The target is the type II toxin-antitoxin system VapC family toxin from Cytophagales, and the binder is a nanobody; residues are numbered sequentially along each chain, not by an antibody scheme.

Target sequence: MILLDTHIWIWWIQAPERLKPTTLHYLDSLPPSEIFINVISCWEVAKLVEKNKIELSESVSDWLANAVNRSGITIIPLEQSIIVDACNLPGTFHNDPADQLIVATARVKKLPLLTADGKILTYGFVQLYKE

Starting nanobody: QVQLVESGGGLVQAGDSLRLSCAASGLISGITIMGWFRQAPGREREFVASIIWRTGTTYGTDSVKGRFAISRDNAKNTMYLQMNSLKPEDTAVYYCAARVRTESGITLRYWGQGTQVTVSS

Co-folded model of the target and the binder:
Amino acid sequence: MILLDTHIWIWWIQAPERLKPTTLHYLDSLPPSEIFINVISCWEVAKLVEKNKIELSESVSDWLANAVNRSGITIIPLEQSIIVDACNLPGTFHNDPADQLIVATARVKKLPLLTADGKILTYGFVQLYKE
Amino acid sequence: QVQLVESGGGLVQAGDSLRLSCAASGLISGITIMGWFRQAPGREREFVASIIWRTGTTYGTDSVKGRFAISRDNAKNTMYLQMNSLKPEDTAVYYCAARVRTESGITLRYWGQGTQVTVSS
């Protein structure tokens, strides 16, 4: 079982060439139900489109429906325990609310987090997927 | 929709060779990557080898390096897995997989039905 950050999720379904081959093939070998995102990643996709940081060939709503339903991955909601942990992360962590919630999701659900974010990679209080 | 059909599996002895084939049909113009995965009884499915369809660039897992070779025939839309120096631990159902880019820009994965490879000692 594995939790994806937002960019890993986008790359896996839309730009798999941006993933290391070992990472891509590991994700593809998993049952889709063992691949998780937090619902905050859906909000991040919508924000990236709003800010013209990514382009989609369809509406954000349609893209999200396809990326979740057709892939069969599991969405973790923003539960109270995740929200509280995101505001009480041990050590020093940067002030990005979406990253805080994703890290808290990994911590509370005891899932390894797959990320390319250097700030998360150097944070010592979350289990990381080792590429 | 893409349909994948594997063939070439069978029962062989350790040290033997087999060649698997996977024929792709349907809406195949969107195929970006094809690959082989395998699943032994009681084990999780594992990656074996892949090929980037446009360039022919290949990648294989460490346990099969030097023994298995993946290749393609673009004209026939067929992928192959040449398996040499087979070992009992290679016994598994071998699945063909394709990653296909849709009109929306997302990619979807398609799987074949699998072909059994059994290597006796």
């Amino acid at each position: 079982m594995i939790l994806l950050d937002t960019h890993i999720w986008i790359w896996w379904i839309q730009a798999p060439e941006r993933l290391k081959p070992t990472t891509l093939h590991y994700l593809d070998s998993l049952p889709p139900s063992e691949i998780f995102i937090n619902v905050i990643s859906c909000w991040e996709v919508a924000k990236l489109v709003e800010k013209n940081k990514i382009e989609l060939s369809e509406s954000v709503s349609d893209w999200l429906a396809n990326a979740v339903n057709r892939s069969g991955i599991t969405i973790i909601p923003l539960e109270q325990s995740i929200i509280v942990d995101a505001c009480n992360l041990p050590g020093t962590f940067h002030n990005d609310p979406a990253d805080q919630l994703i890290v808290a999701t990994a911590r509370v659900k005891k899932l390894p987090l797959l990320t390319a974010d250097g700030k998360i990679l150097t944070y010592g209080f979350v289990q990381l997927y080792k590429e | 929709q893409v349909q994948l059909v594997e063939s070439g599996g069978g029962l062989v002895q350790a040290g033997d060779s087999l060649r698997l084939s996977c024929a792709a049909s349907g809406l195949i113009s969107g195929i970006t990557i094809m690959g082989w995965f395998r699943q032994a009884p009681g084990r999780e499915r594992e990656f074996v080898a892949s090929i980037i369809w446009r360039t022919g660039t290949t990648y294989g897992t460490d346990s099969v390096k030097g023994r298995f070779a993946i290749s393609r025939d673009n004209a026939k839309n067929t992928m192959y897995l040449q398996m040499n120096s087979l070992k009992p631990e290679d016994t598994a159902v071998y699945y063909c997989a394709a990653r296909v880019r849709t009109e929306s820009g997302i990619t979807l994965r398609y799987w074949g039905q699998g072909t059994q490879v059994t290597v006796s000692s």

The structures are predicted, and the binding changes come from a computational model that scores those predicted interfaces; nothing here is measured.

The first trial makes two mutations to the starting nanobody, S50E and L108F. Ser50, in CDR2, hydrogen-bonds to the target's His25, while Leu108, in CDR3, packs against the target's Arg70. For S50E with L108F, the model expects binding to fall. The complex is not predicted confidently enough to read new contacts. Both replacements are larger, and Glu50 adds a charge, so crowding is a plausible cause, but the pair can't be separated.

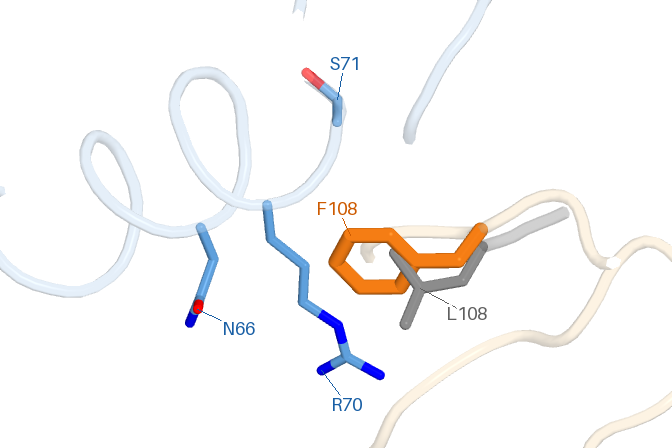
Close-up of L108F near the target's Asn66, Arg70 and Ser71, with the old side chain gray, the new one orange and the target's residues blue. Dashes in these pictures mark polar contacts in a single prediction; the text counts only contacts that most of the models share.

The next trial returns to the starting design and makes Y59D. Tyr59, in CDR2, packs on the target's Pro21 and His25. Benchmarked against the template, the Y59D variant is predicted to rank lower for binding. Asp59 hydrogen-bonds to His25 but loses Pro21, and two binder neighbors also lose contacts: Ser50 with His25, and Arg99 with Pro16. The likely reason is that a small, charged side chain can't replace the tyrosine's broad packing surface.

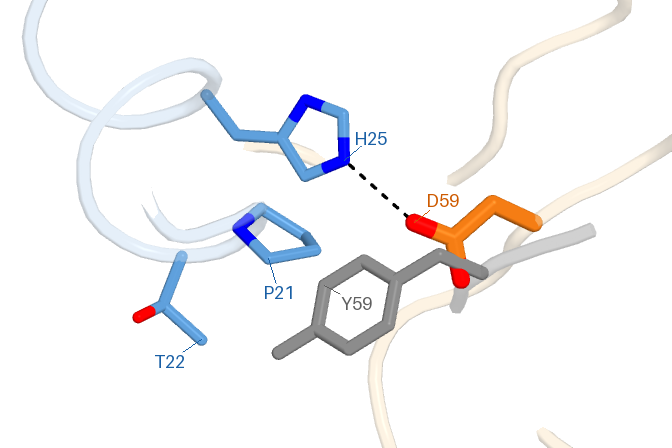
Close-up of Y59D near the target's Pro21, Thr22 and His25.

Trial 3 tests T32A, again on the starting design. Thr32, in CDR1, has no steady contact with the target. Here's my read on T32A: probably a gain in affinity, as far as the model can tell. Ala32 itself only grazes the target's Glu17. Next to it, the binder's Ile33 now packs on Pro16 and Glu17, and Phe37 trades Asp28 for His25. Not everything improves, since Tyr59 loses His25 and Arg99 loses a hydrogen bond to the backbone of Trp12. Removing a polar group may favor the nonpolar packing at Ile33. T32A is carried into the template.

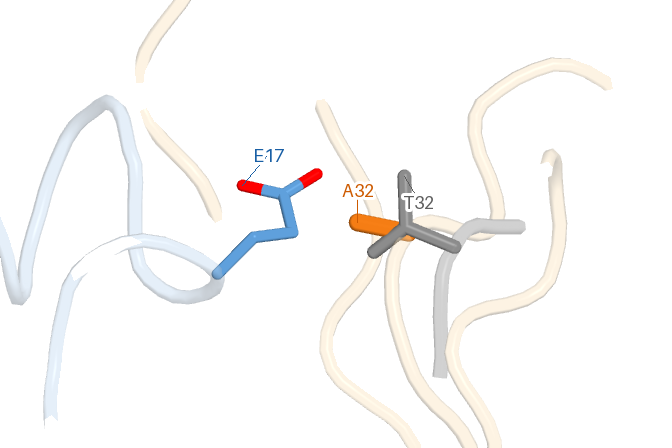
Close-up of T32A near the target's Glu17.

Trial 4 combines R99Q and E103V, both in CDR3. Arg99 packs on the target's Trp12, Pro16 and Asp28 and forms a salt bridge with Asp28; Glu103 has no steady contact. The effect of R99Q with E103V on target engagement is predicted to be a large reduction relative to the template. No reliable set of new contacts emerges. Glutamine is uncharged and can't form that salt bridge, which probably matters, though E103V may contribute.

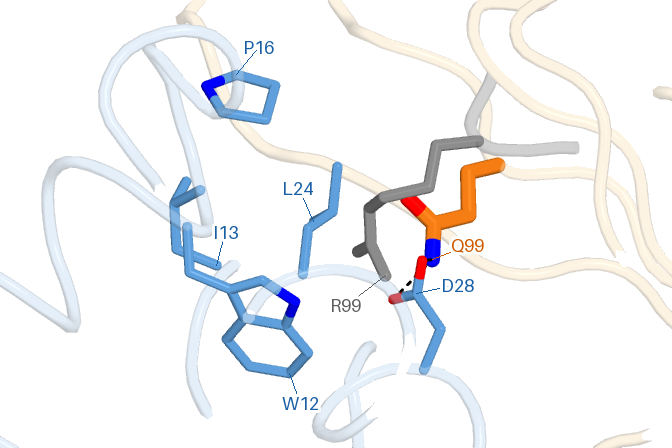
Close-up of R99Q near the target's Trp12, Ile13, Pro16, Leu24 and Asp28.

Trial 5 pairs R99W with T107I, leaving the same Arg99 contacts at stake. Thr107, also in CDR3, shares a backbone-to-backbone hydrogen bond with the target's Ile13, adds a side-chain hydrogen bond to that residue's backbone, and packs on Pro16. In the model, R99W with T107I appears to impair binding to the target severely. The predicted pose is too uncertain to interpret. Tryptophan can't supply arginine's charge, and isoleucine can't supply threonine's side-chain hydrogen bond; either loss could be responsible.

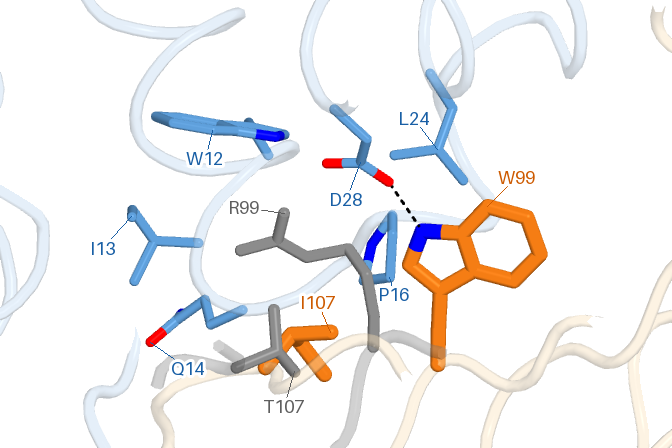
Close-up of R99W and T107I near the target's Trp12, Ile13, Gln14, Pro16, Leu24 and Asp28.

Trial 6 makes R101A and I106L in CDR3. The Arg101 side chain hydrogen-bonds to the backbone of the target's Gln14 and forms a salt bridge with Glu17. Ile106 packs on Ile13, Trp63, Asn66 and Ala67. For R101A with I106L, the model expects binding to fall sharply. Again, the new contacts can't be read with confidence. Alanine can make neither of arginine's polar interactions, a likely cost, but the share due to leucine's different shape is unknown.

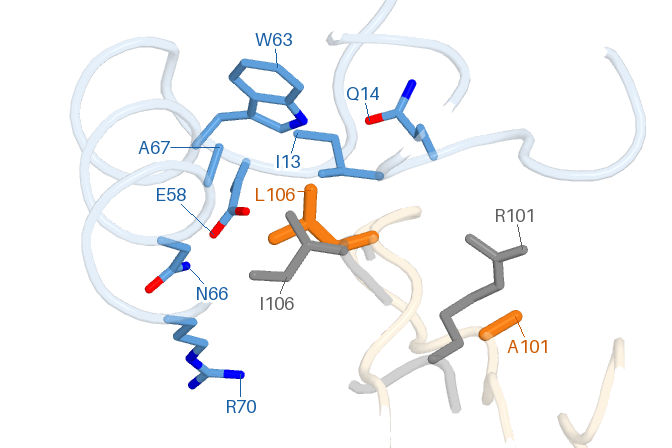
Close-up of I106L and R101A near the target's Ile13, Gln14, Glu58, Trp63, Asn66, Ala67 and Arg70.

Trial 7 revisits Ile106 with I106Y and adds R109L, also in CDR3. Arg109 forms a salt bridge with the target's Asp28, hydrogen-bonds to the backbones of Leu27, Asp28 and Leu30, and packs on Asp28 and Pro32. Benchmarked against the template, the I106Y and R109L variant is predicted to rank far lower for binding. Tyr106 keeps only Asn66, and Leu109 keeps only packing on Asp28. Losing the positive charge beside an aspartate is a probable part of the cost, alongside the poorer packing at 106.

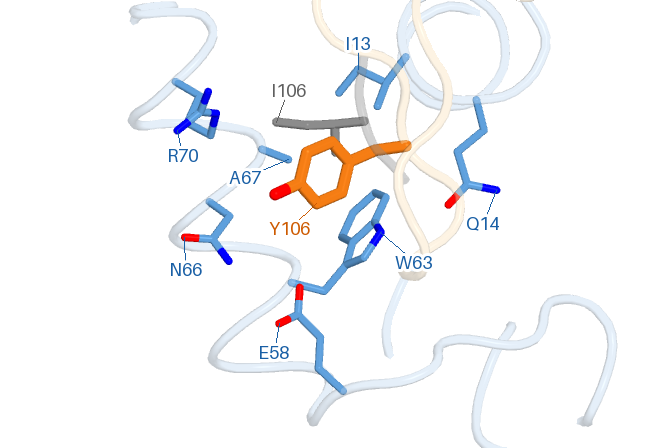
Close-up of I106Y near the target's Ile13, Gln14, Glu58, Trp63, Asn66, Ala67 and Arg70.

Trial 8 combines Y59L and T107M. In the template, Tyr59 packs on the target's Pro21, and Thr107 has the Ile13 and Pro16 contacts described above. Here's my read on Y59L with T107M: probably a gain in affinity, on the model's evidence. The pose shifts. Leu59 packs on His25, while Met107 keeps the backbone pairing with Ile13 and packs on Ile13 and Pro16, but gives up the side-chain hydrogen bond. The binder's Ala32 now reaches Pro16, and Ile33 moves onto Leu24 and His25. Extra nonpolar packing may help, though the two mutations can't be credited separately. Both enter the template.

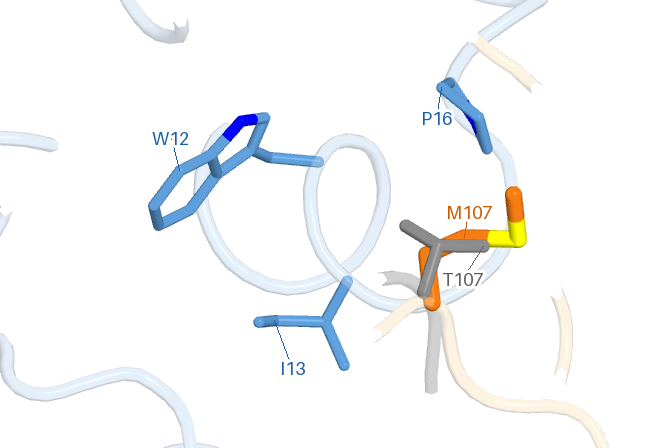
Close-up of T107M near the target's Trp12, Ile13 and Pro16.

Trial 9 tests I33W in CDR1 with I106P in CDR3. Ile33 packs on the target's Leu24, His25 and Asp28; Ile106 packs on Ile13 and Asn66. The effect of I33W with I106P on target engagement is computed to be a reduction relative to the template. Trp33 loses His25, and Pro106 makes only slight contacts. Binder residues 108 to 110 gain some contacts around Asn66 and Arg70, but Thr57 loses its hydrogen bond to His25. Proline's smaller side chain may fill the site by Ile13 less well, with tryptophan's bulk a second possible problem.

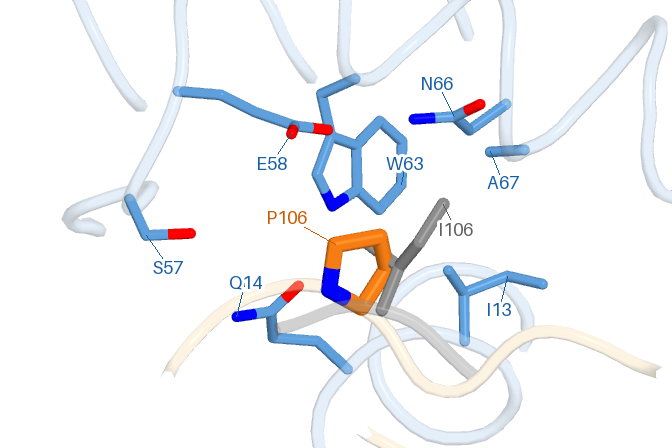
Close-up of I106P near the target's Ile13, Gln14, Ser57, Glu58, Trp63, Asn66 and Ala67.

Trial 10 makes T58S in CDR2 and R101F in CDR3. Thr58 lightly touches the target's His25, and the Arg101 side chain hydrogen-bonds to the backbone of Gln14. T58S with R101F appears, in the model, to impair binding to the target strongly. Ser58 keeps its light touch. Phe101 packs on Gln14 and Pro16, but its side chain can't make arginine's hydrogen bond, a reasonable suspect for the loss. Contacts from the binder's Ala32, Thr57 and Arg99 disappear too.

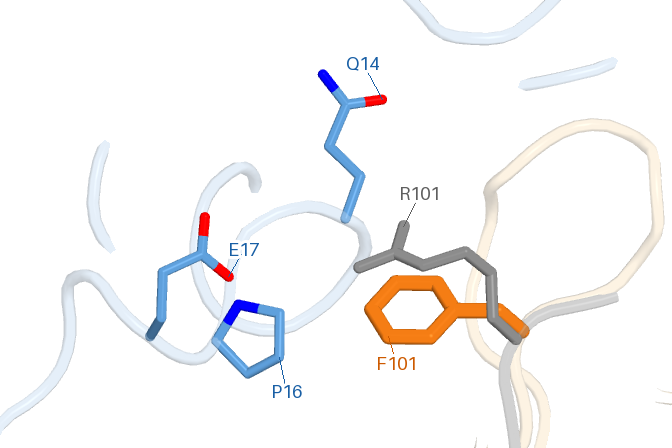
Close-up of R101F near the target's Gln14, Pro16 and Glu17.

Trial 11 combines T55D in CDR2 with M107T in CDR3. Thr55 has no steady target contact; Met107 pairs with the backbone of Ile13 and packs on Ile13 and Pro16. For T55D with M107T, the model expects binding to rise. Asp55 only brushes the target's Pro21. Thr107 keeps the backbone pairing and the Pro16 packing, and its side chain hydrogen-bonds to the backbones of Trp12 and Ile13. The binder's Arg101 also regains its salt bridge with Glu17. Threonine's polar group offers hydrogen bonding that methionine lacks, but T55D may contribute as well. Both mutations join the template, returning position 107 to its original residue.

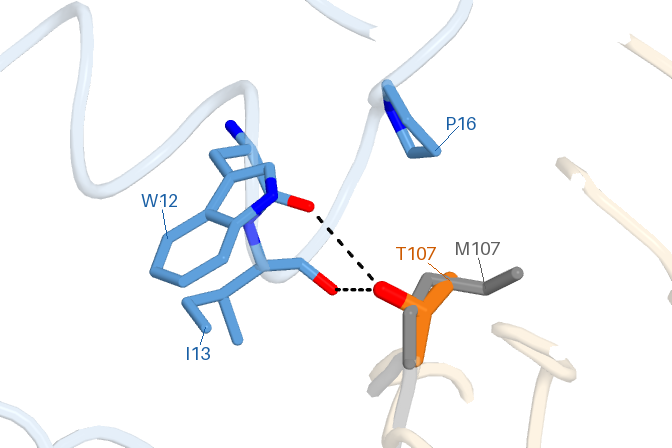
Close-up of M107T near the target's Trp12, Ile13 and Pro16.

Trial 12 changes neighboring CDR2 residues with I51H and I52Q. Ile51 lightly touches the target's His25, while Ile52 packs on Pro21, Leu24 and His25. Benchmarked against the template, the I51H and I52Q variant is predicted to rank far lower for binding. The pose shifts, and neither new residue keeps a steady contact. Ile33 also loses Leu24 and His25. More polar side chains probably suit this nonpolar packing poorly.

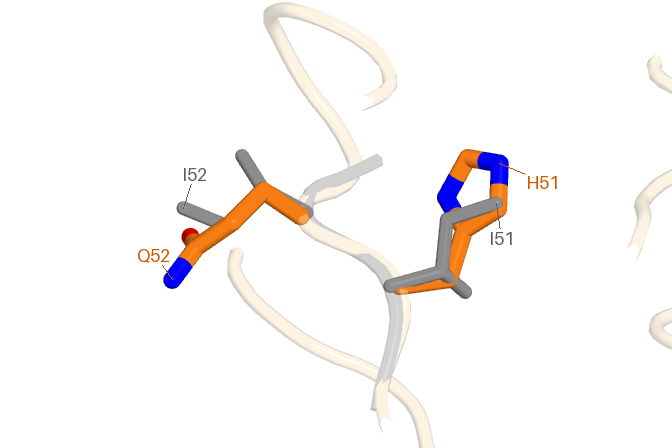
Close-up of I52Q and I51H with the old binder laid onto the new pose; no target residue is close enough to be drawn.

Trial 13 pairs I52H with T107W, putting Ile52's packing and Thr107's hydrogen bonds at stake together. Here's my read on I52H with T107W: probably a large loss in affinity, going by the prediction. The model doesn't settle on a trustworthy arrangement. Histidine is more polar than isoleucine, and tryptophan is much bulkier than threonine; either could be the trouble.

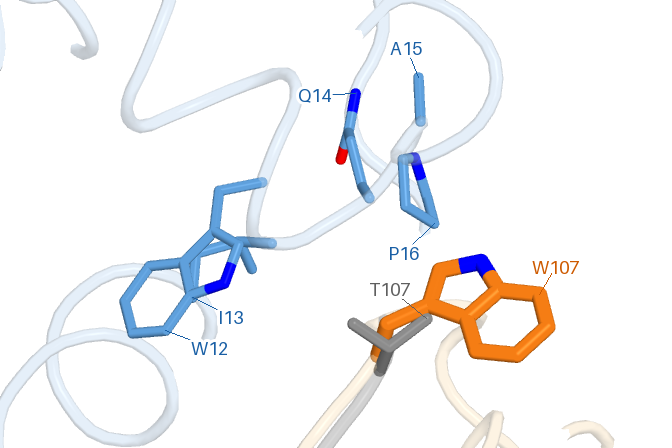
Close-up of T107W near the target's Trp12, Ile13, Gln14, Ala15 and Pro16.

Trial 14 makes A32I in CDR1 and S104V in CDR3. Ala32 packs on the target's Pro16, and Ser104 uses its backbone to hydrogen-bond with Ser57. The effect of A32I with S104V on target engagement is predicted to be comparable to the template. Both contacts persist. That makes sense for residue 104, whose hydrogen bond doesn't come from its side chain, and isoleucine is still nonpolar at 32. Neither mutation is carried forward.

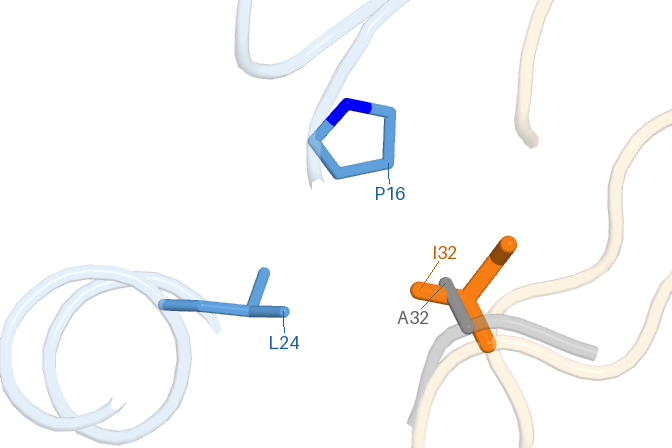
Close-up of A32I near the target's Pro16 and Leu24.

Trial 15 makes I51N and I52H, with the same CDR2 contacts to Pro21, Leu24 and His25 at risk. I51N with I52H appears, by the model's estimate, to impair binding to the target severely. No dependable contacts can be assigned. Swapping two nonpolar side chains for polar ones is the likeliest explanation, without showing which matters more.

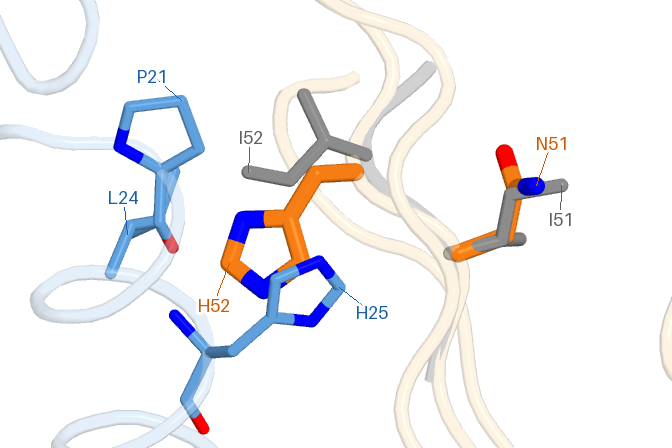
Close-up of I52H and I51N near the target's Pro21, Leu24 and His25, with the variant laid onto the earlier design's pose.

Trial 16 combines L59R in CDR2 with Y110F in CDR3. Leu59 packs on the target's His25, and Tyr110 lightly touches Arg70. For L59R with Y110F, the model expects binding to fall. Arg59 still packs on His25 and adds Tyr26, while Phe110 loses its light touch. These contacts don't clearly explain the result.

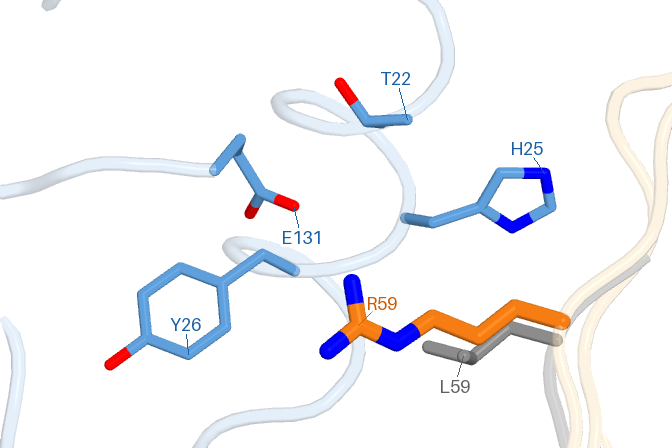
Close-up of L59R near the target's Thr22, His25, Tyr26 and Glu131.

The best design is therefore the template from trial 11, which differs from the start by T32A, T55D and Y59L. It is predicted to bind far better than the starting nanobody, with a confidently modeled interface.

Final nanobody: QVQLVESGGGLVQAGDSLRLSCAASGLISGIAIMGWFRQAPGREREFVASIIWRDGTTLGTDSVKGRFAISRDNAKNTMYLQMNSLKPEDTAVYYCAARVRTESGITLRYWGQGTQVTVSS

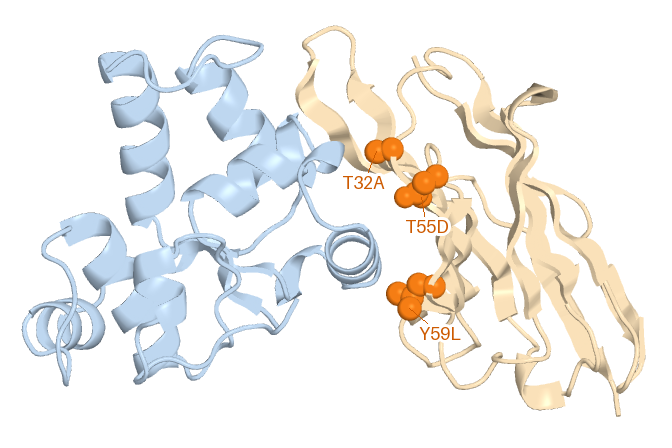
The whole final complex, with the target pale blue, the binder pale orange and the side chains that differ from the start shown as orange spheres.

Taken together, the predictions favor a binder that matches two kinds of surface on this target. Around Glu17 and Asp28, they favor positive charge: Arg99 and Arg109 pair with Asp28, and Arg101 with Glu17. Every uncharged replacement tried at these positions comes with a large predicted loss, though always alongside a second mutation. Around Pro21, Leu24 and His25, they favor nonpolar side chains from CDR1 and CDR2. Ile52 is the clearest case, and polar substitutions at 51 and 52 are best avoided, although they were never tested singly. Position 59 seems to want an uncharged side chain with packing surface: aspartate alone is unfavorable, arginine does poorly in a pair, and leucine is part of an improved pair.

At 32, a nonpolar residue is favored; alanine helps by itself, and isoleucine holds level in a pair. Near Ile13 and Asn66, Ile106 is worth keeping, since leucine, tyrosine and proline all appear in weaker pairs. Thr107 suits the exposed backbone of Trp12 and Ile13. Isoleucine and tryptophan there accompany large losses, while methionine is tolerated in one improved pair. The benefit of Asp55 remains unresolved, because it was only tested together with the return of Thr107.